# A minibinder against a DUF3870 protein, mutation by mutation

A tyrosine on one strand of the target, a DUF3870 domain-containing protein from Actinomycetes, was the landmark of this binding site. Several side chains of a 66-residue, two-helix minibinder gathered around its ring.

Target sequence: MYGDDRIQQVLRNPRVVLVSGYARLPDSVASHSQYQRLGVVLAVDTADGRVVAADTTLLTELARDFFRALVEGESVTEDVAELVRRVQTRYAGQSGAALTTALRRCLETYVQLREGDQLPADPGVGQEARP

Starting binder: SEEEEAAALFERLEKQFRDNFREQFPDEVELPGDGEFASEEARELYEEMYPVFQRLFLRVLRRLFS

The two are predicted to dock like this:
């Protein structure tokens, strides 16, 4: 009842990390406008590999909310191809290819952090992978 | 305190945001220690993305404190 044990647990232990990814529009429709690039940012809880929060540079709140609904709560460590496919197939707007590419780059950045041992140590299982 | 913990989280996530930005545009973005951008395009993209990062951070805080 006293205080927020959840807050202390998250702030003290869980390692929420941020990954971002950017994509350029194809040169075949090259434009010198400010819409040549699309950004995606994800906050990931490394304790379970799930997206805590997601956001993008999509122009409308509706599009941003739609992307958020597809991605938040989803795993970036399991069934990654399914996550990408979901966004690719459900977001049919003109920026869909760029959105998917930016998302893939977020996921690649997360993988690099894990393989480089740059993520915080998880007090649970999965850290000792050595024989 | 709660304020100190949120500030520490902000600083950590902002650093990751900057590092991710720099890593994905190494030839187009050079962020010197004094905060200069290597090009106008890099500055414009960063300025477009920084409010997005701030909005994401606030959403992270809300989910931590709810």
């Amino acid at each position: 009842m006293y205080g927020d044990d959840r807050i202390q647990q998250v702030l003290r232990n869980p390692r929420v990390v941020l990954v971002s990814g950017y994509a350029r529009l194809p040169d075949s429709v090259a434009s010198h406008s400010q819409y040549q690039r699309l950004g995606v940012v994800l906050a990931v809880d490394t304790a379970d590999g799930r997206v805590v929060a997601a956001d993008t540079t999509l122009l409308t709140e509706l599009a941003r909310d739609f992307f958020r609904a597809l991605v938040e709560g989803e795993s970036v460590t399991e069934d990654v191809a399914e996550l990408v496919r979901r966004v690719q197939t459900r977001y049919a707007g003109q920026s869909g290819a760029a959105l998917t590419t930016a998302l893939r780059r977020c996921l690649e950045t997360y993988v690099q952090l894990r393989e480089g041992d740059q993520l915080p140590a998880d007090p649970g299982v999965g850290q000792e992978a050595r024989p | 305190s709660e304020e100190e913990e949120a500030a520490a989280l902000f600083e950590r996530l902002e650093k990751q945001f900057r590092d991710n930005f720099r890593e994905q545009f190494p030839d187009e973005v050079e962020l010197p220690g004094d905060g200069e951008f290597a090009s106008e395009e890099a500055r414009e993209l960063y300025e477009e993305m920084y409010p997005v990062f701030q909005r994401l951070f606030l959403r992270v805080l809300r989910r931590l404190f709810s």

Every structure and every change in binding described here came from computation, and none was measured. That tyrosine was target Y22. Each candidate carried two binder mutations and was compared with the parent sequence, meaning the best design up to that point.

## 1. N20T and E28S

Binder N20, in the first helix, hydrogen-bonded to the backbone of target L18, while loop residue E28 formed a salt bridge with target R37. For this variant, binding was expected to be weaker than the parent's. T20 bonded to target S20 instead, and S28 made no lasting contact. Either lost interaction could have been responsible, and the parent stayed.

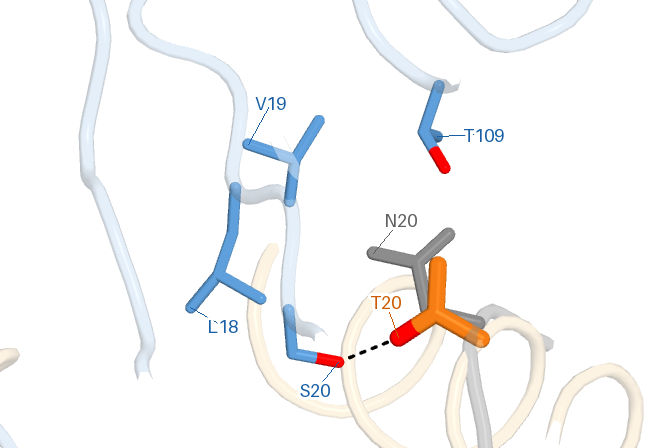
N20T beside target L18, V19, S20 and T109, with the old side chain gray, the new one orange and target residues blue. Each close-up shows one of several predicted models, with close polar atoms joined by dashes; the text follows the consensus of the predictions, so the two can differ.

## 2. E28L and V52N

Binder E28 paired with target R37, and binder V52, in the second helix, rested against target D55, T56 and T57. With these mutations, the modelled binder appeared to bind far less tightly. L28 lost the salt bridge, while N52 gained a hydrogen bond to the target T56 backbone. That bond may not have repaid the cost of stripping water from an amide.

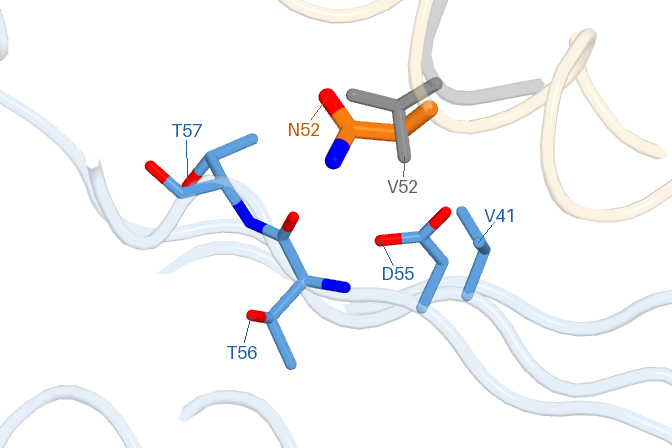
V52N among target D55, T56 and T57.

## 3. F17Y and R59H

Binder F17 touched target L18 and V41, while R59 lay against target A53 and R68 and paired with E72. The predicted complex was much looser than the parent's. Y17 only grazed the target, and H59 replaced the salt bridge with a hydrogen bond. A hydroxyl in hydrophobic surroundings and a lost charge pair were both plausible causes.

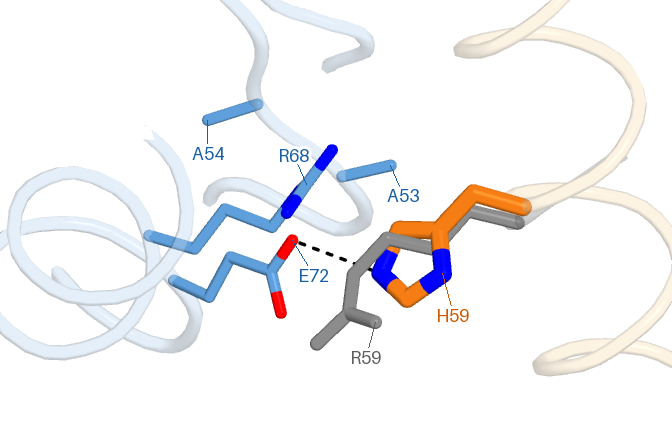
R59H near target A53, R68 and E72.

## 4. N20Q and L45F

Binder N20 bonded to the target L18 backbone, and L45 leaned on target R37. Binding was expected to be stronger than the parent's, and this candidate became the parent sequence.

Q20 kept the L18 bond, added bonds to the backbone and side chain of target S20, and touched target V19 and T109. F45 reached target Y22. Glutamine's extra methylene probably brought more partners within range, while phenylalanine offered ring-to-ring packing. Because they arrived together, neither could take sole credit.

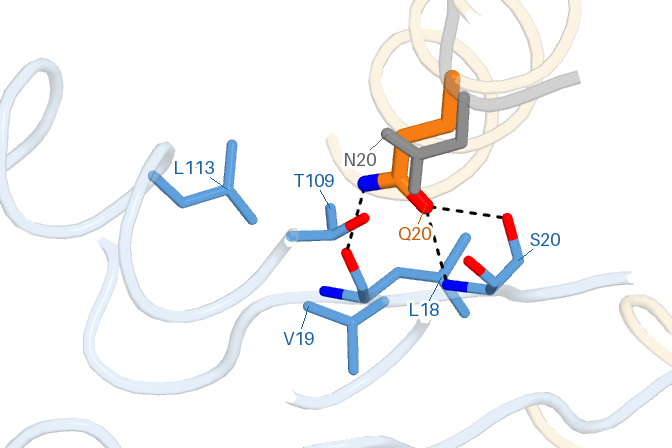
N20Q alongside target L18, V19, S20 and T109.

## 5. Q20N and E48K

Binder Q20 bonded to target L18 and S20, whereas E48 merely brushed target Y22, R37 and T57. With both mutations, the binder was predicted to hold about as tightly, so the parent remained. N20 kept only the L18 bond, and K48 settled against target Y35 and T57. Either a gain offset a loss, or glutamine mattered less than its contacts suggested.

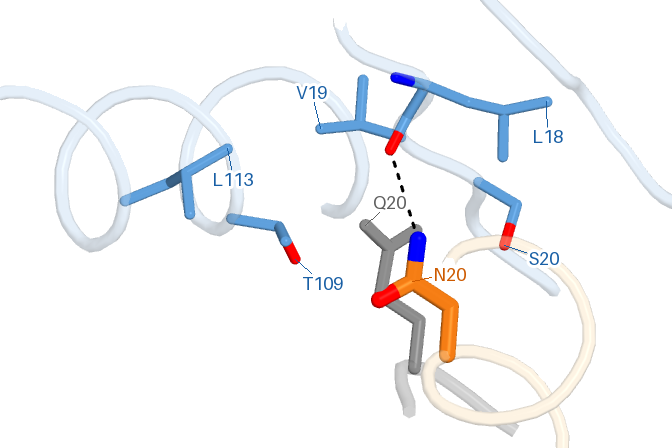
Q20N beside target L18, V19, S20 and T109.

## 6. F25L and P51R

Binder F25, in the loop, skimmed target Y22, and P51, in the second helix, had no stable target contact. The computed complex was likely tighter than the parent's, and both mutations were carried forward.

L25 packed against target Y22, while R51 still had no steady partner. Elsewhere, binder L13, Q24 and E48 gained contacts with target V16, T109 and H32, respectively. Leucine may have fitted the ring better. Removing proline, which lacks the backbone NH needed for helical hydrogen bonding, may also have steadied the helix.

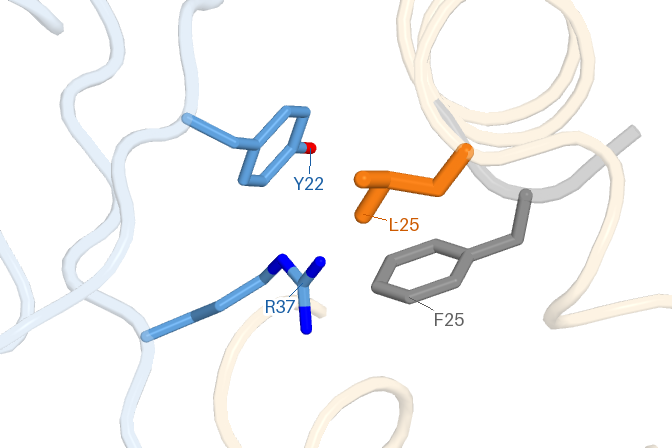
F25L near target Y22 and R37, with the old binder laid onto the new pose.

## 7. Q20N and F45L

Binder Q20 bonded to target L18 and S20, and F45 now lay against target Y22, Y35 and R37. For this double reversion, expected binding was weaker than the parent's. N20 made only glancing contacts, and L45 kept R37 but neither tyrosine. Since Q20N had been tolerated in candidate 5, the lost ring was the likelier cause, though the background differed.

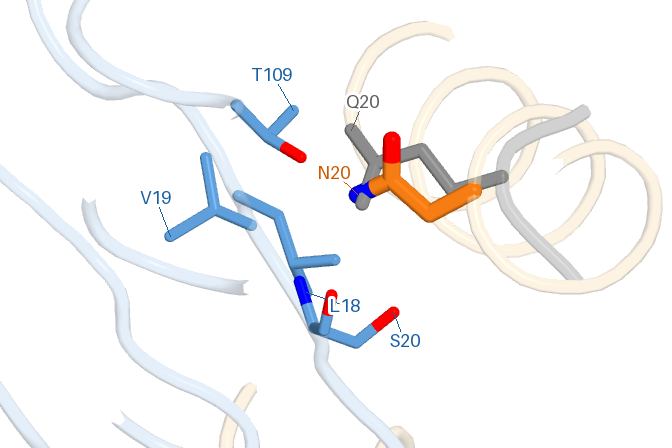
Q20N facing target L18, V19, S20 and T109.

## 8. L13F and E48L

Binder L13 covered target V16, V17 and L18, and E48 touched target H32 and T57. The mutated binder appeared, in the model, to bind about as tightly and was not kept. F13 also reached target A43, but binder F17 lost target L18, and L48 kept only T57. The larger ring may simply have redistributed the packing.

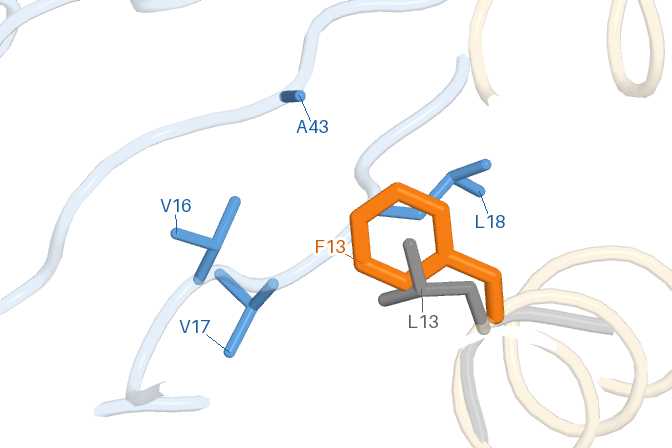
L13F among target V16, V17, L18 and A43.

## 9. Q20V and R55D

Binder Q20 bonded to target L18 and S20, while R55 formed a salt bridge with target D55 and bonded to the T56 backbone. The complex was predicted to be far looser than the parent's. V20 touched target S20, but its side chain could not hydrogen-bond, and the new aspartate found no steady partner. Repulsion from target D55 plausibly compounded the lost bonds.

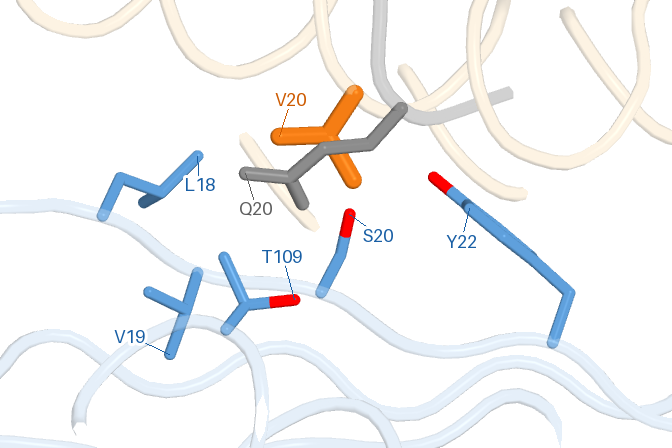
Q20V near target L18, S20, Y22 and T109.

## 10. Q16H and E48M

Binder Q16 touched target V17 and bonded to the L18 backbone, while E48 met target H32 and T57. Expected binding was on par with the parent's, which stayed. H16 traded the bond for packing on L18, and M48 exchanged target H32 for Y35. The trades may have roughly cancelled.

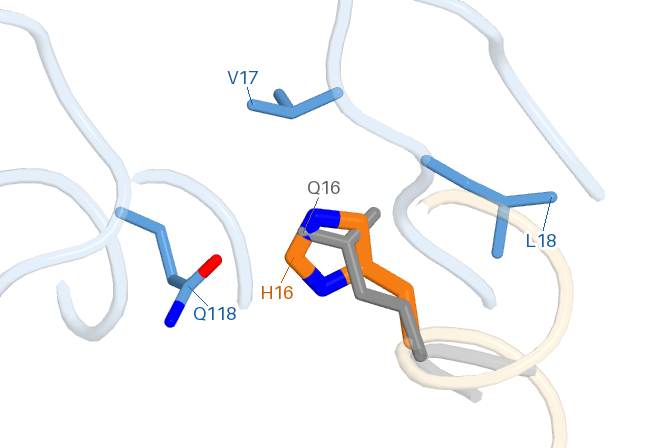
Q16H beside target V17 and L18.

## 11. L25M and F65Q

Binder L25 rested on target Y22, and F65 scarcely reached target L11. With these mutations, the binder was predicted to bind about as tightly, and neither was kept. M25 added target Y35 and R37, while Q65 had no lasting contact. A flexible aliphatic chain seemed sufficient at position 25, and the ring at 65 seemed dispensable.

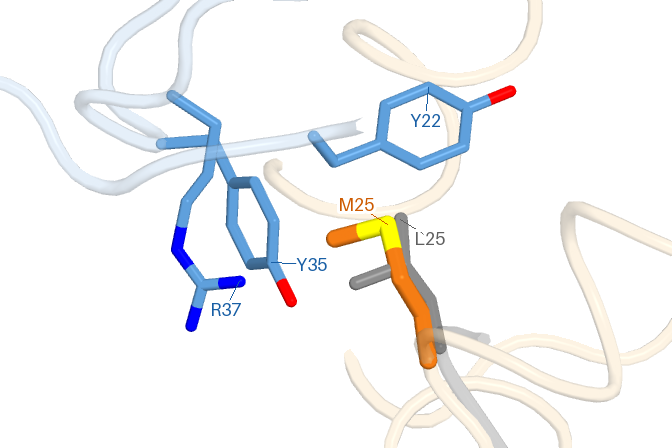
L25M among target Y22, Y35 and R37.

## 12. F21R and E48S

Binder F21 lay against target Y22, and E48 against target H32 and T57. The computed complex was likely much looser than the parent's. The binder could not be placed reliably, so contacts offered no explanation. Position 48 had accepted other replacements, which cast suspicion on swapping the F21 ring for a charge.

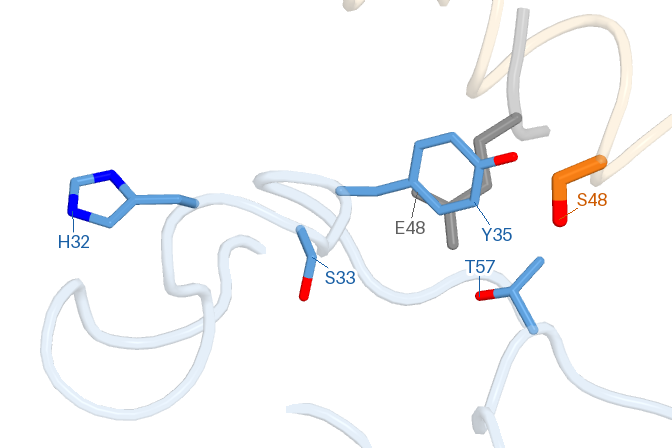
E48S with target H32, S33, Y35 and T57.

## 13. R63K and S66G

Binder R63 touched target V52, bonded to its backbone and paired with target E72, while terminal S66 had no steady partner. Binding was expected to roughly match the parent's, which remained. K63 reproduced those interactions and G66 stayed free, suggesting that either long, positive side chain could serve at 63.

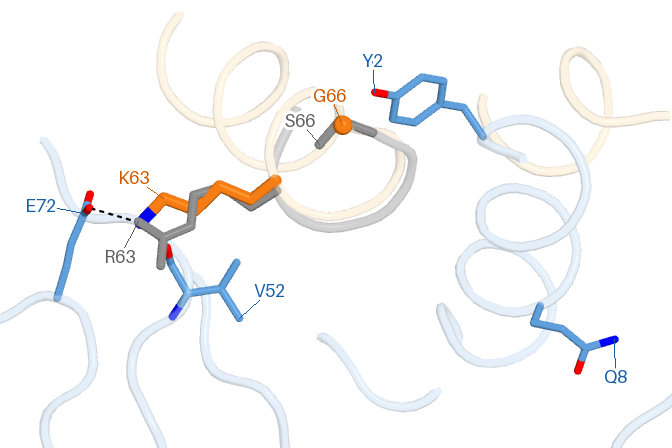
R63K and S66G with target Y2, Q8, V52 and E72.

## 14. E2K and R63K

Binder E2 formed a salt bridge with target R12, and R63 engaged target V52 and E72. The modelled binder appeared to hold about as tightly, leaving the parent in place. K63 again stood in for arginine. K2 lost the bridge and only brushed target Q8, so that peripheral charge pair probably contributed little.

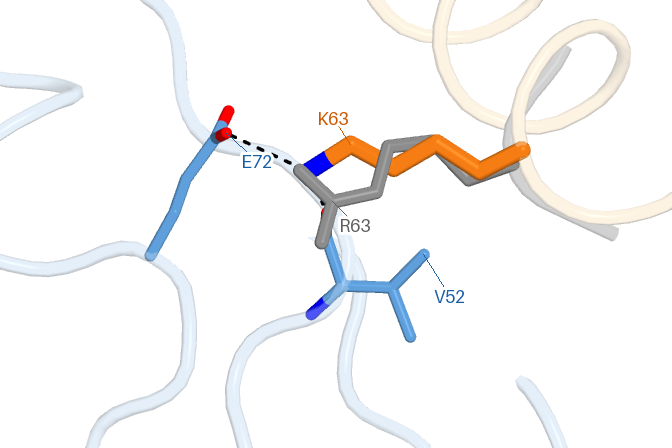
R63K beside target V52 and E72.

## 15. F45N and R55N

Binder F45 packed against target Y22, Y35 and R37, while R55 engaged target D55, T56 and R64. The predicted complex was looser than the parent's. The binder sat differently, with N45 bonding to target R24 and N55 touching target T57. Losing both aromatic packing and a salt bridge may have unseated the second helix.

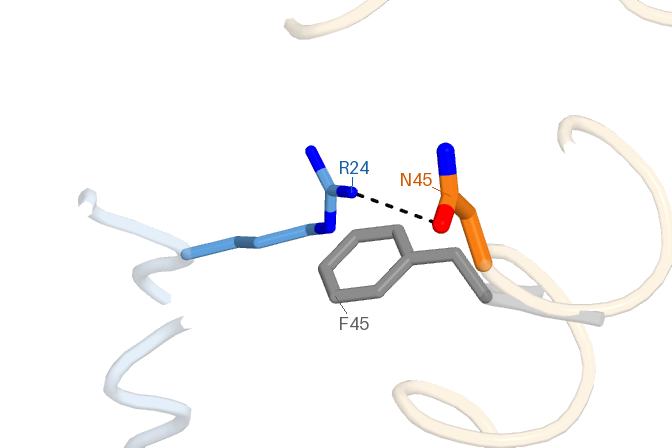
F45N near target R24, with the old binder laid onto the new pose.

## 16. F45M and L64R

Binder F45 met target Y22, Y35 and R37, and L64 nestled among target P14, V16 and V52. For this variant, binding was expected to be weaker than the parent's. M45 kept only R37, as leucine had, and R64 lost hold of the hydrophobic patch. Either loss of packing could have explained the decline.

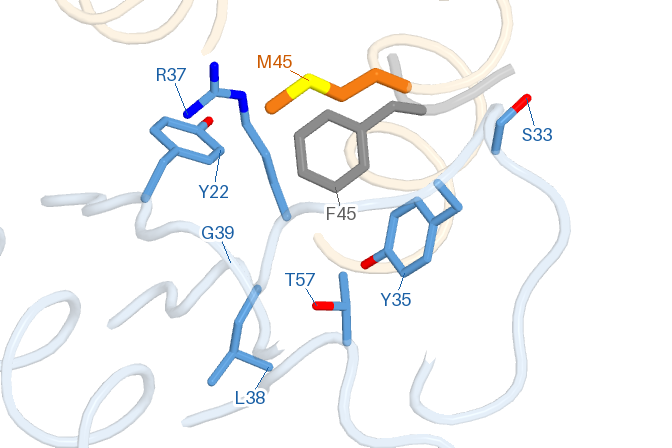
F45M among target Y22, Y35 and R37.

## 17. E5Y and F21Y

Binder E5 touched target R12, and F21 rested on target Y22. With two new tyrosines, the binder was predicted to bind about as tightly, so the parent stood. Y5 lay against target L11, and Y21 kept the Y22 contact. Set beside candidate 12, this suggested that position 21 favored an aromatic ring and had room for a hydroxyl.

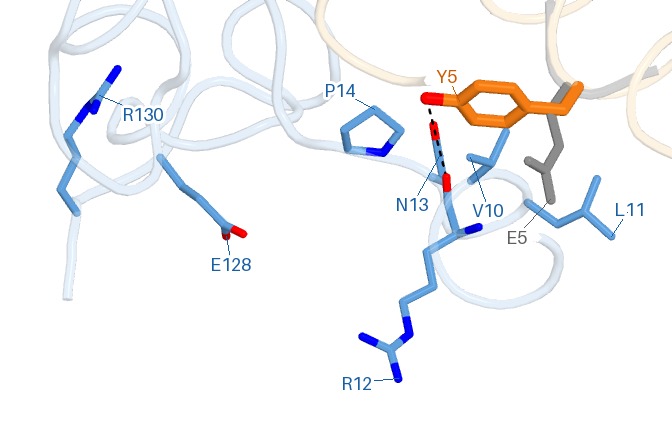
E5Y near target L11, R12 and P14.

## 18. E2W and Q16M

Binder E2 paired with target R12, while Q16 touched target V17 and bonded to the L18 backbone. The computed complex was likely about as tight as the parent's and was not adopted. W2 packed against target I7 and L11, and M16 kept only V17. As in candidate 10, the backbone bond from position 16 seemed replaceable.

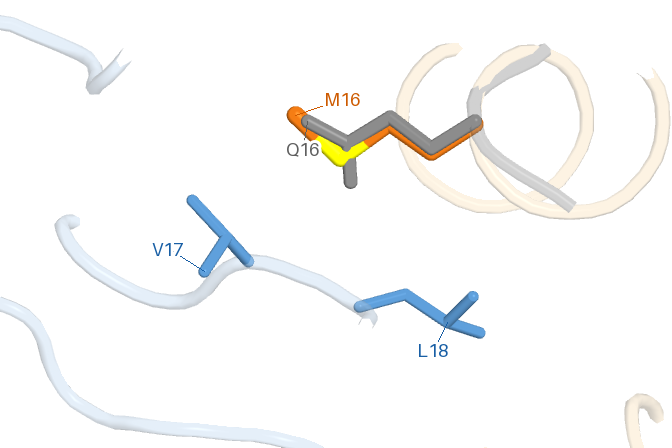
Q16M alongside target V17 and L18.

## What this target wanted from a binder

The best design was candidate 6, carrying N20Q, F25L, L45F and P51R. Its interface was modelled with confidence, and its predicted binding was far better than the starting binder's.

Final binder: SEEEEAAALFERLEKQFRDQFREQLPDEVELPGDGEFASEEAREFYEEMYRVFQRLFLRVLRRLFS

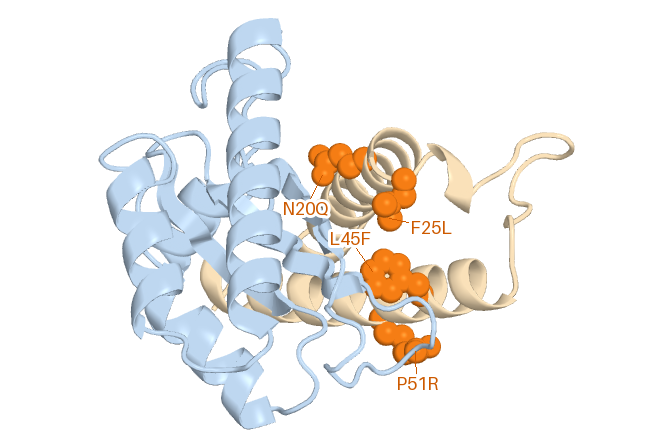
The final complex, with the target pale blue, the binder pale orange and side chains that differ from the start as orange spheres.

The predictions favored a hydrophobic cluster around target Y22, with an aromatic ring at binder position 21, leucine or methionine at 25, and phenylalanine at 45. Along target L18 to S20, they leaned toward glutamine at binder position 20, beside nonpolar residues at 13 and 17. In the second helix, they favored arginine at 55 facing target D55, positive side chains at 59 and 63 facing target E72, nonpolar residues at 52 and 64, and possibly the absence of proline at 51.

Binder positions 2, 5, 16, 48, 65 and 66 accepted changes without predicted gain. The predictions argued against giving up the salt bridges from binder positions 28, 55 and 59, adding polarity at 17, 52 or 64, and removing the rings at 21 or 45. Because every candidate paired two mutations, each single-position preference remained an inference.